The target is a CopG family transcriptional regulator from the TACK group of archaea, and the sequence may represent just one domain.

Target sequence: MEKKRGADRTGIRALLGPPEKEEKVEKGEVEKPEVREEPEVREVDLIGRAVDMALRMPRVTIHSPITSAFVRYMKAKDPGFDISGFLRDIVERGIMDRNPDIYRKVMEELRRRKVKEVEERLGIRG

The starting design is a 77-residue minibinder: SEEDDEDDDDEEERRRQFRRALRRFRPLIRLVRANERNGGSDRVYRRLLDRAIEVMDEAAFDNDLSFDEFIEAYLAA

Structure prediction before any mutation:
């Protein structure tokens, strides 16, 4: 068992790393990644893309045995129990409670895109 | 098996709900188009269109369809 160690503990390779890594931070001339341009512009972009995907795939799946058992029990006791409506209401309320600003922005973008799609696909202009 | 039976019943119910949604959606779209032809107000336009989208959203939710799938089905009918 040779010390697998030496290297693991000391990170000696990092020390020896071609110092040039001292990083010349001169790479300080590195331009900022576009990802950090404007937080709000990036947020609008991300929301728009997320909404676009959600309109094509509105389903989200979770792995939750307790949720599954609960709704299966409720449905067995009451065949009219609306599993999907029950879960949607709880989840969307939770999202609204924890992230009200994003919730509102997503709702607004969803509505805007649905209106746009109906207008374009059905040839209706407002 | 029972799972198969439940899937079949759900599928039939989905189709029924979908047809009901189309019957509700079409008149709303006709009203939207008529409002546009008659120079109706933008406020009436938005109300009618919002109502049509509500019908579509309910149907898509009840039938596990995407927004695009509902529109495609409407156009095909």
């Amino acid at each position: 068992m040779e010390k697998k160690r030496g290297a693991d503990r000391t990170g000696i390779r990092a020390l020896l790393g071609p110092p040039e890594k001292e990083e010349k931070v001169e790479k300080g001339e590195v331009e900022k990644p576009e990802v950090r341009e404007e937080p709000e512009v990036r947020e609008v972009d991300l929301i728009g893309r997320a909404v676009d995907m959600a309109l094509r795939m509105p389903r989200v799946t979770i792995h939750s045995p307790i949720t599954s058992a609960f709704v299966r029990y409720m449905k067995a006791k009451d065949p009219g129990f609306d599993i999907s409506g029950f879960l949607r209401d709880i989840v969307e309320r939770g999202i609204m409670d924890r992230n009200p600003d994003i919730y509102r922005k997503v709702m607004e973008e969803l509505r805007r895109r649905k209106v746009k799609e109906v207008e374009e696909r059905l040839g209706i202009r407002g | 098996s029972e799972e198969d039976d439940e899937d079949d019943d759900d599928e039939e119910e989905r189709r029924r709900q979908f047809r009901r949604a189309l019957r509700r959606f079409r008149p709303l779209i006709r009203l939207v188009r008529a409002n546009e032809r008659n120079g109706g107000s933008d406020r009436v336009y938005r109300r009618l269109l919002d109502r049509a989208i509500e019908v579509m959203d309910e149907a898509a939710f009840d039938n596990d369809l995407s927004f695009d799938e509902f529109i495609e089905a409407y156009l095909a009918a």

The site centers on the target helix running through Arg111 to Leu122, where hydrophobic and charged side chains mingle. It extends to Ile124 and Arg125, the Leu55 to Arg59 stretch, and Ser84, Gly85 and Arg88. All structures and binding effects here are computed predictions, not experimental measurements.

Each candidate makes substitutions in the incumbent, the best binder so far, and is compared with it. They carry forward only if the candidate takes its place.

## Candidate 1

What does Phe67Arg + Tyr74Trp do?

Prediction: The effect is strongly negative, and no reliable pose emerges. In binder helix 3, Phe67 lies against target Leu55, Lys114, Glu117 and Val118, while Tyr74 meets target Leu122. A charge in that partly hydrophobic patch, or a larger ring at 74, may fit poorly.

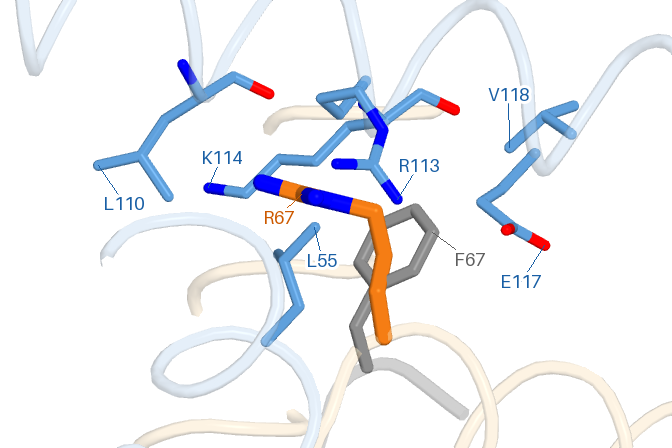
Phe67Arg on the incumbent's pose near target Leu55, Lys114, Glu117 and Val118, with the old side chain gray, the new orange and target residues blue. These views use one predicted model apiece and draw its polar contacts as dashes; the discussion ignores those that don't recur across predictions.

## Candidate 2

How does Ala60Ile + Asp64Gly compare?

Prediction: It ranks worse. Neither side chain at binder position 60 touches the target consistently. Glycine removes the salt bridge from the binder's loop to target Arg59, a plausible cost.

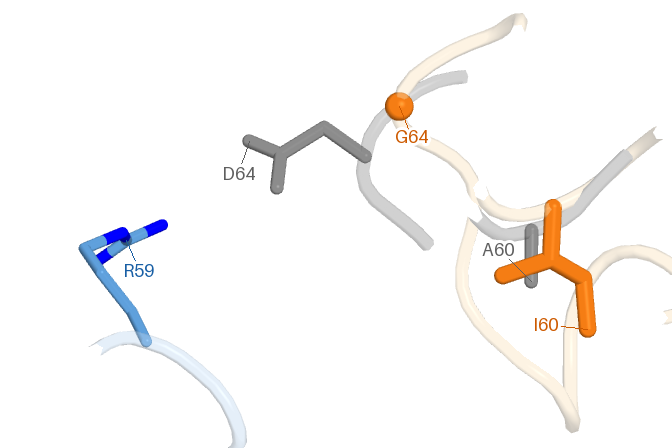
Asp64Gly and Ala60Ile with target Arg59.

## Candidate 3

What follows from Tyr45His + Phe67Tyr?

Prediction: The pair is computed to be unfavorable. Binder His45 keeps the hydrogen bond to target Glu119 and adds one to Arg125, but leaves Ile124. Binder Tyr67 hydrogen-bonds to target Lys114, yet loses Glu117, Val118 and the backbone bond to Leu55. Polar gains apparently fail to repay lost packing.

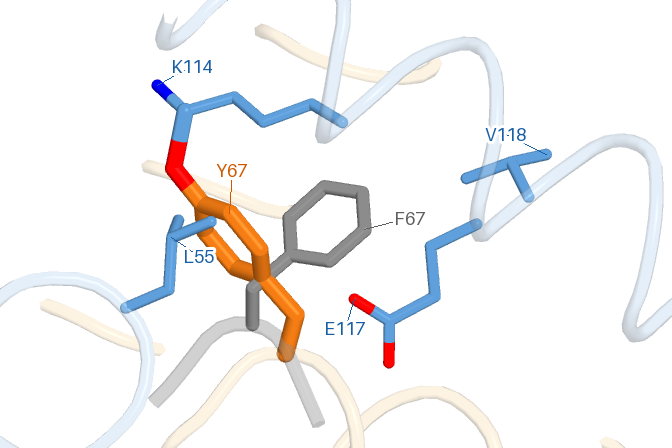
Phe67Tyr with target Leu55, Lys114, Glu117 and Val118.

## Candidate 4

How does Phe25Leu + Ile53Glu fare?

Prediction: It is predicted to be highly damaging, leaving the binding mode uncertain. Binder Phe25 covers target Leu122, and Ile53, in helix 2, rests on target Lys114 and Val115. Shrinking one and charging the other probably erodes hydrophobic contact.

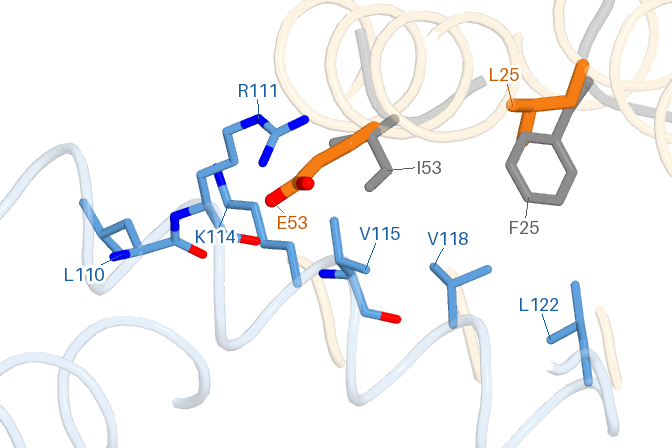
Ile53Glu and Phe25Leu on the incumbent's pose near target Lys114, Val115 and Leu122.

## Candidate 5

What about Asp42Asn + Ile53Arg + Phe61Lys + Leu65Tyr?

Prediction: This ranks far worse, without a dependable pose. Binder Asp42 has no lasting contact, and Leu65 only grazes target Pro58. Likelier culprits are the positive charges introduced at 53, beside target Lys114, and at 61, where phenylalanine lies over target Ser84, Gly85 and Arg88.

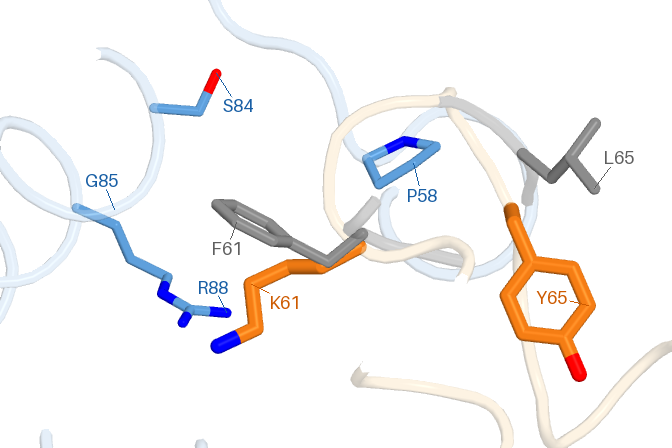
Phe61Lys and Leu65Tyr on the incumbent's pose near target Pro58, Ser84, Gly85 and Arg88.

## Candidate 6

Where does Leu22Gln + Asp68His rank?

Prediction: It ranks better and becomes the incumbent. Binder Asp68 bridges to target Arg121 but sits near the like charge of Glu117. His68 gives up the bridge and hydrogen-bonds to Glu117, plausibly relieving repulsion. Binder position 22 stays out of steady contact, though it could contribute indirectly.

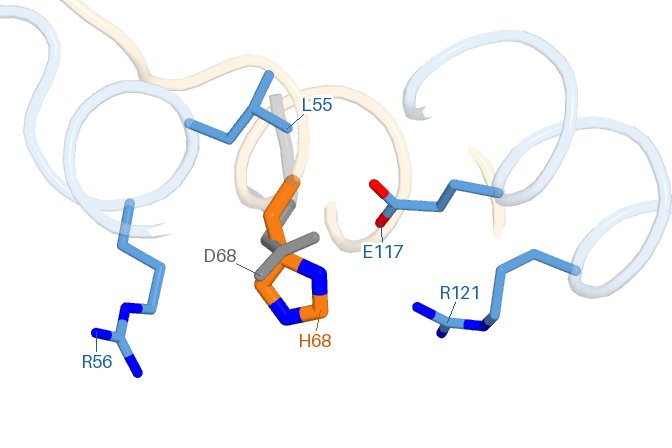
Asp68His with target Glu117 and Arg121.

## Candidate 7

What is the effect of Asp42Tyr + Tyr45Asp + Phe61His + Phe67Leu?

Prediction: The set is predicted to be severely deleterious, and no convincing complex forms. Binder Asp42, which now pairs with target Arg125, loses its charge, while Asp45 would bring an acid near target Glu119. Replacing both phenylalanines probably also reduces packing around target Arg88 and Val118.

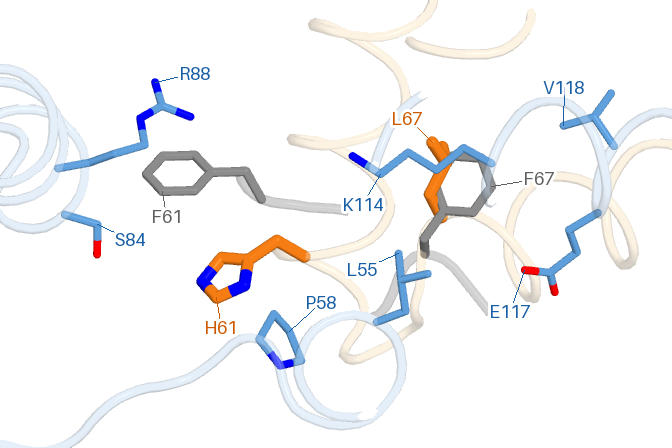
Phe67Leu and Phe61His on the incumbent's pose near target Ser84, Arg88, Lys114 and Val118.

## Candidate 8

How does Asp64Glu + Leu65Tyr + Ser66Leu + Tyr74Phe compare?

Prediction: It is computed to be very unfavorable, with the pose unresolved. The binder loop facing target Arg56, Pro58 and Arg59 gains bulk and may become crowded. Position 74, next to target Leu122, also loses its hydroxyl, so the cause is unclear.

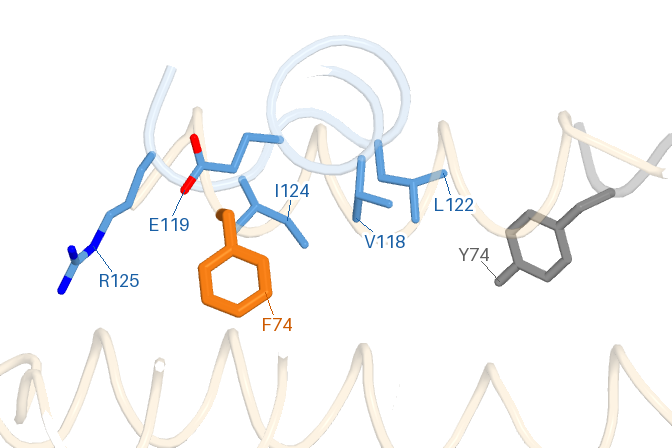
Tyr74Phe on the incumbent's pose near target Val118, Leu122 and Ile124.

## Candidate 9

What does Val32Leu + Ser66Tyr do?

Prediction: The effect is sharply negative, and the binder cannot be placed reliably. Binder Val32 touches target Ile124, and Ser66 sits against target Arg56 and Pro58. Both replacements are larger, suggesting limited room at one or both spots.

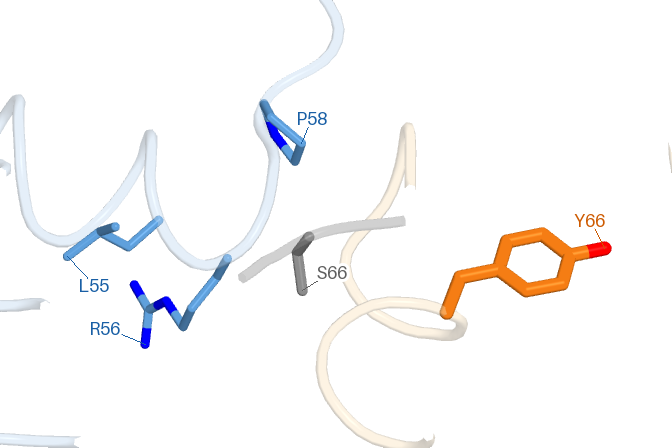
Ser66Tyr on the incumbent's pose near target Leu55, Arg56 and Pro58.

## Candidate 10

What follows from Asp50Tyr + Ser66Gln?

Prediction: The candidate ranks much worse, and its pose shifts. Binder position 50 trades a salt bridge with target Arg111 for contacts with Arg88 and Glu92, while Gln66 finds no steady partner. Binder His68 and Tyr74 lose target Glu117 and Leu122, respectively, so the new contacts seem to come at the old interface's expense.

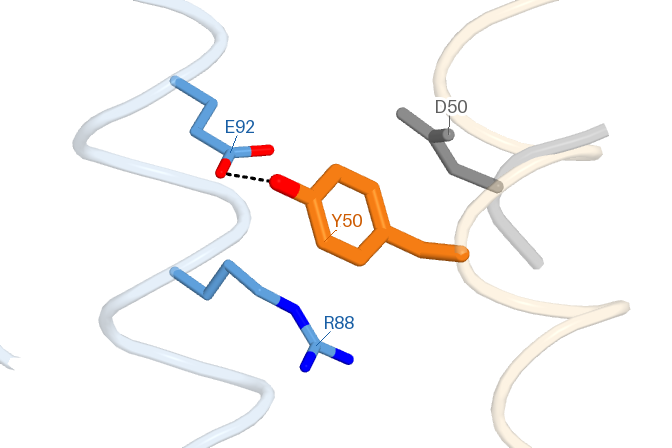
Asp50Tyr with target Arg88 and Glu92, the incumbent overlaid on the new pose.

## Candidate 11

How does Leu49Phe + Tyr74Val fare?

Prediction: It is predicted to be very damaging, yielding no trustworthy pose. Binder Leu49 nestles among target Val115, Val118 and Glu119, where a rigid ring may not fit. Valine at 74 may be too short to reach target Leu122.

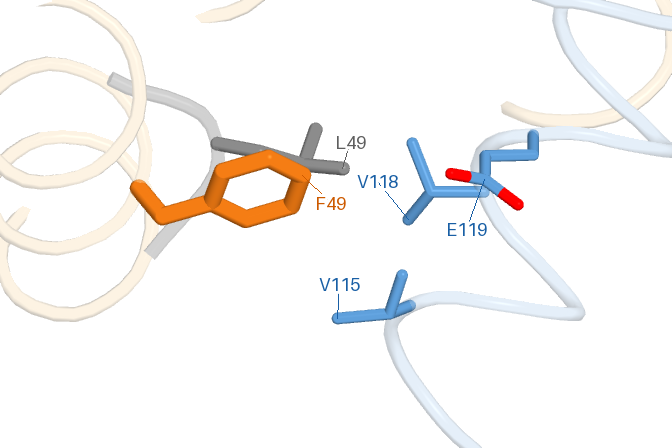
Leu49Phe on the incumbent's pose near target Val115, Val118 and Glu119.

## Candidate 12

What about Glu54Asp + Ser66Thr?

Prediction: The pair is predicted to be beneficial and gives a new incumbent. Binder Asp54 forms a salt bridge with target Arg111 that the longer glutamate lacked, and Ile53 now packs against that arginine. Binder Thr66 keeps target Pro58 but releases Arg56. Closer engagement of Arg111 may explain the gain, though neither substitution is tested alone.

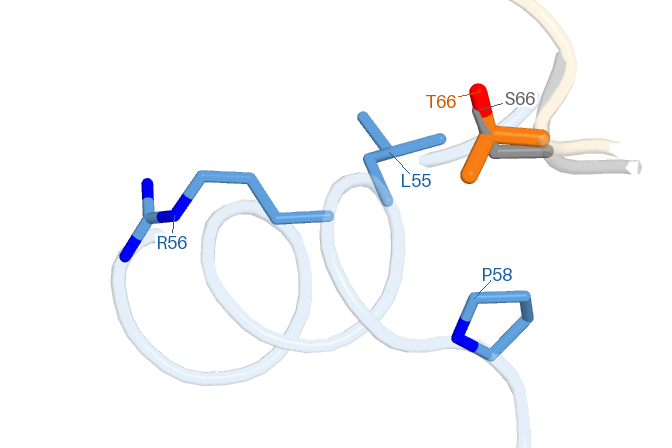
Ser66Thr with target Leu55, Arg56 and Pro58.

## Candidate 13

Where does Ile29Leu + Ile53Trp rank?

Prediction: It ranks far worse, with no credible pose. Binder Ile29 touches target Leu122 and Ile124, and Ile53 fits against target Arg111, Lys114 and Val115. Both replacements are hydrophobic, so shape, particularly tryptophan's bulk, is the likely problem.

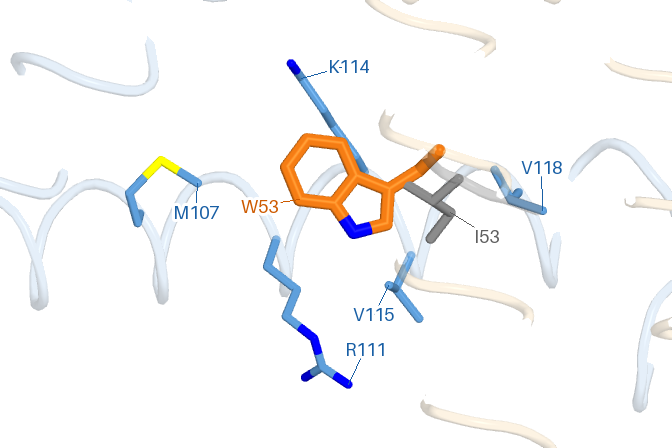
Ile53Trp with target Arg111, Lys114, Val115 and Val118.

## Candidate 14

What is the effect of Phe61Tyr + Asp64Asn?

Prediction: The effect is negative. Binder Tyr61 hydrogen-bonds to target Arg88 and Glu92 but leaves Ser84 and Gly85. Binder Asn64 swaps the salt bridge with target Arg59 for a hydrogen bond to Arg88. The new bonds seem not to offset these losses.

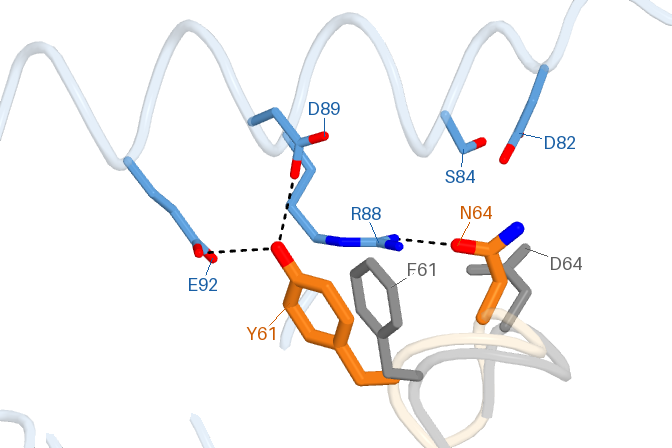
Phe61Tyr and Asp64Asn with target Ser84, Arg88 and Glu92, the incumbent overlaid on the new pose.

## Candidate 15

How does Asp42His + Asp57Glu + Thr66Asp + Leu75Glu compare?

Prediction: It is computed to be strongly unfavorable. Binder Glu57 preserves the salt bridge to target Lys114, and Glu75 forms one with target Arg121 in place of packing. However, binder His42 loses target Arg125, Asp66 loses target Pro58, and binder Ile29 and Val32 both leave target Ile124. These losses probably outweigh the added charge pairing.

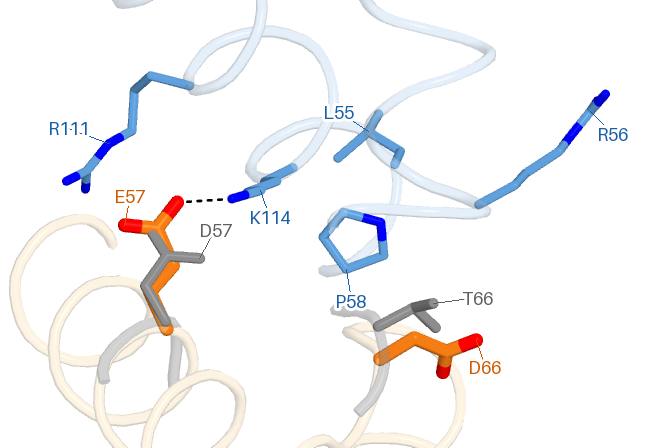
Asp57Glu and Thr66Asp with target Leu55, Arg56, Pro58 and Lys114.

## Candidate 16

What does Pro27Ala + Glu36Leu + Asp50Leu + Glu72Asp do?

Prediction: The set is computed to be favorable and becomes the incumbent. Binder Leu36 and Leu50 pack against target Arg125 and Arg111, respectively, where the acids formed salt bridges; Asp54 also loses its bridge to Arg111. Binder Asp72 still pairs with target Arg121. Leucine may suit the arginines' hydrocarbon stems, and Ala27, without steady target contact, may stabilize helix 1. Their contributions cannot be separated.

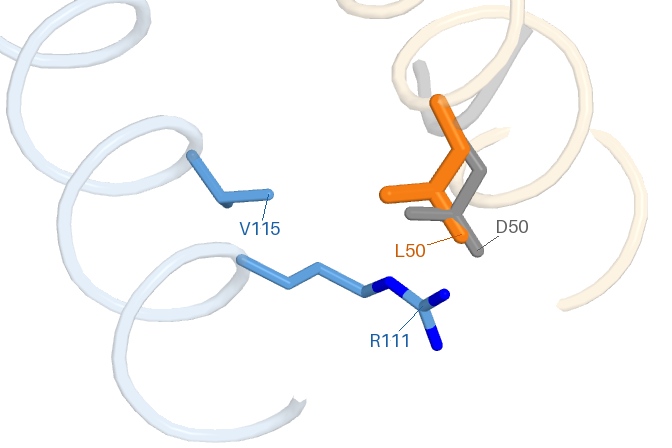
Asp50Leu with target Arg111 and Val115.

## Candidate 17

How does Asp42Asn + Ile53Met fare?

Prediction: It ranks worse. Binder Met53 retains target Lys114 and Val115 and reaches Val118, but binder Met56 and Asp57 stop packing against Lys114. Neutral Asn42 loses the salt bridge to target Arg125. Either substitution could be responsible.

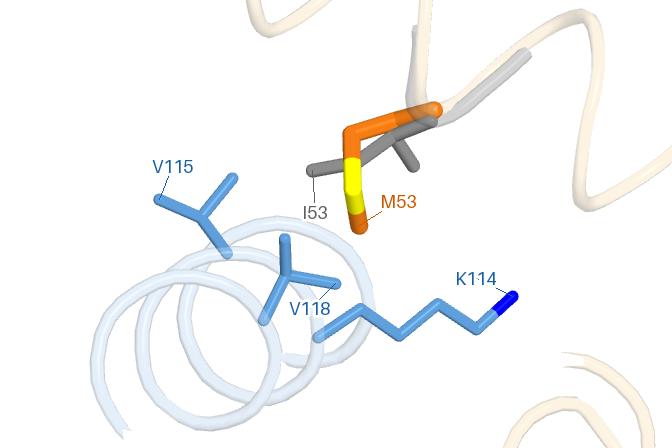
Ile53Met with target Lys114, Val115 and Val118.

## The resulting design

Candidate 16 is the best overall, ranking far better than the start, with a confidently predicted interface. It carries Leu22Gln + Pro27Ala + Glu36Leu + Asp50Leu + Glu54Asp + Ser66Thr + Asp68His + Glu72Asp.

Final sequence: SEEDDEDDDDEEERRRQFRRAQRRFRALIRLVRANLRNGGSDRVYRRLLLRAIDVMDEAAFDNDLTFHEFIDAYLAA

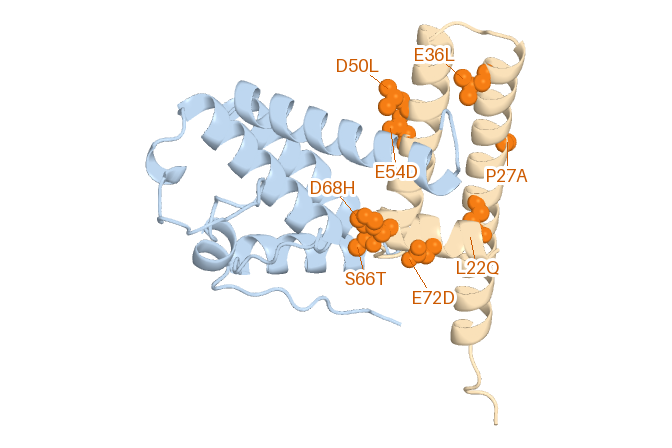
The final complex, with the target pale blue, the binder pale orange and side chains differing from the start as orange spheres.

## What this target wants

The predictions favor closely fitted hydrophobic side chains along the target's main helix and its end: binder Phe25, Ile29, Val32 and Tyr74 around target Leu122 and Ile124, and binder Leu49, Ile53, Met56 and Phe67 along target Lys114 to Glu119. Binder Tyr45 combines packing with a hydrogen bond to target Glu119, and Phe61 covers target Ser84, Gly85 and Arg88.

Around this core, they favor binder acids at 42, 57, 64 and 72, facing target Arg125, Lys114, Arg59 and Arg121, respectively. Leucine suits binder positions 36 and 50, histidine suits 68 beside target Glu117, and compact threonine suits 66 against target Pro58.

They disfavor charge or extra bulk at binder positions 53 and 66, replacing the interface aromatics, and giving up core packing for polar bonds. Because substitutions always come in groups, each single-position preference remains an inference.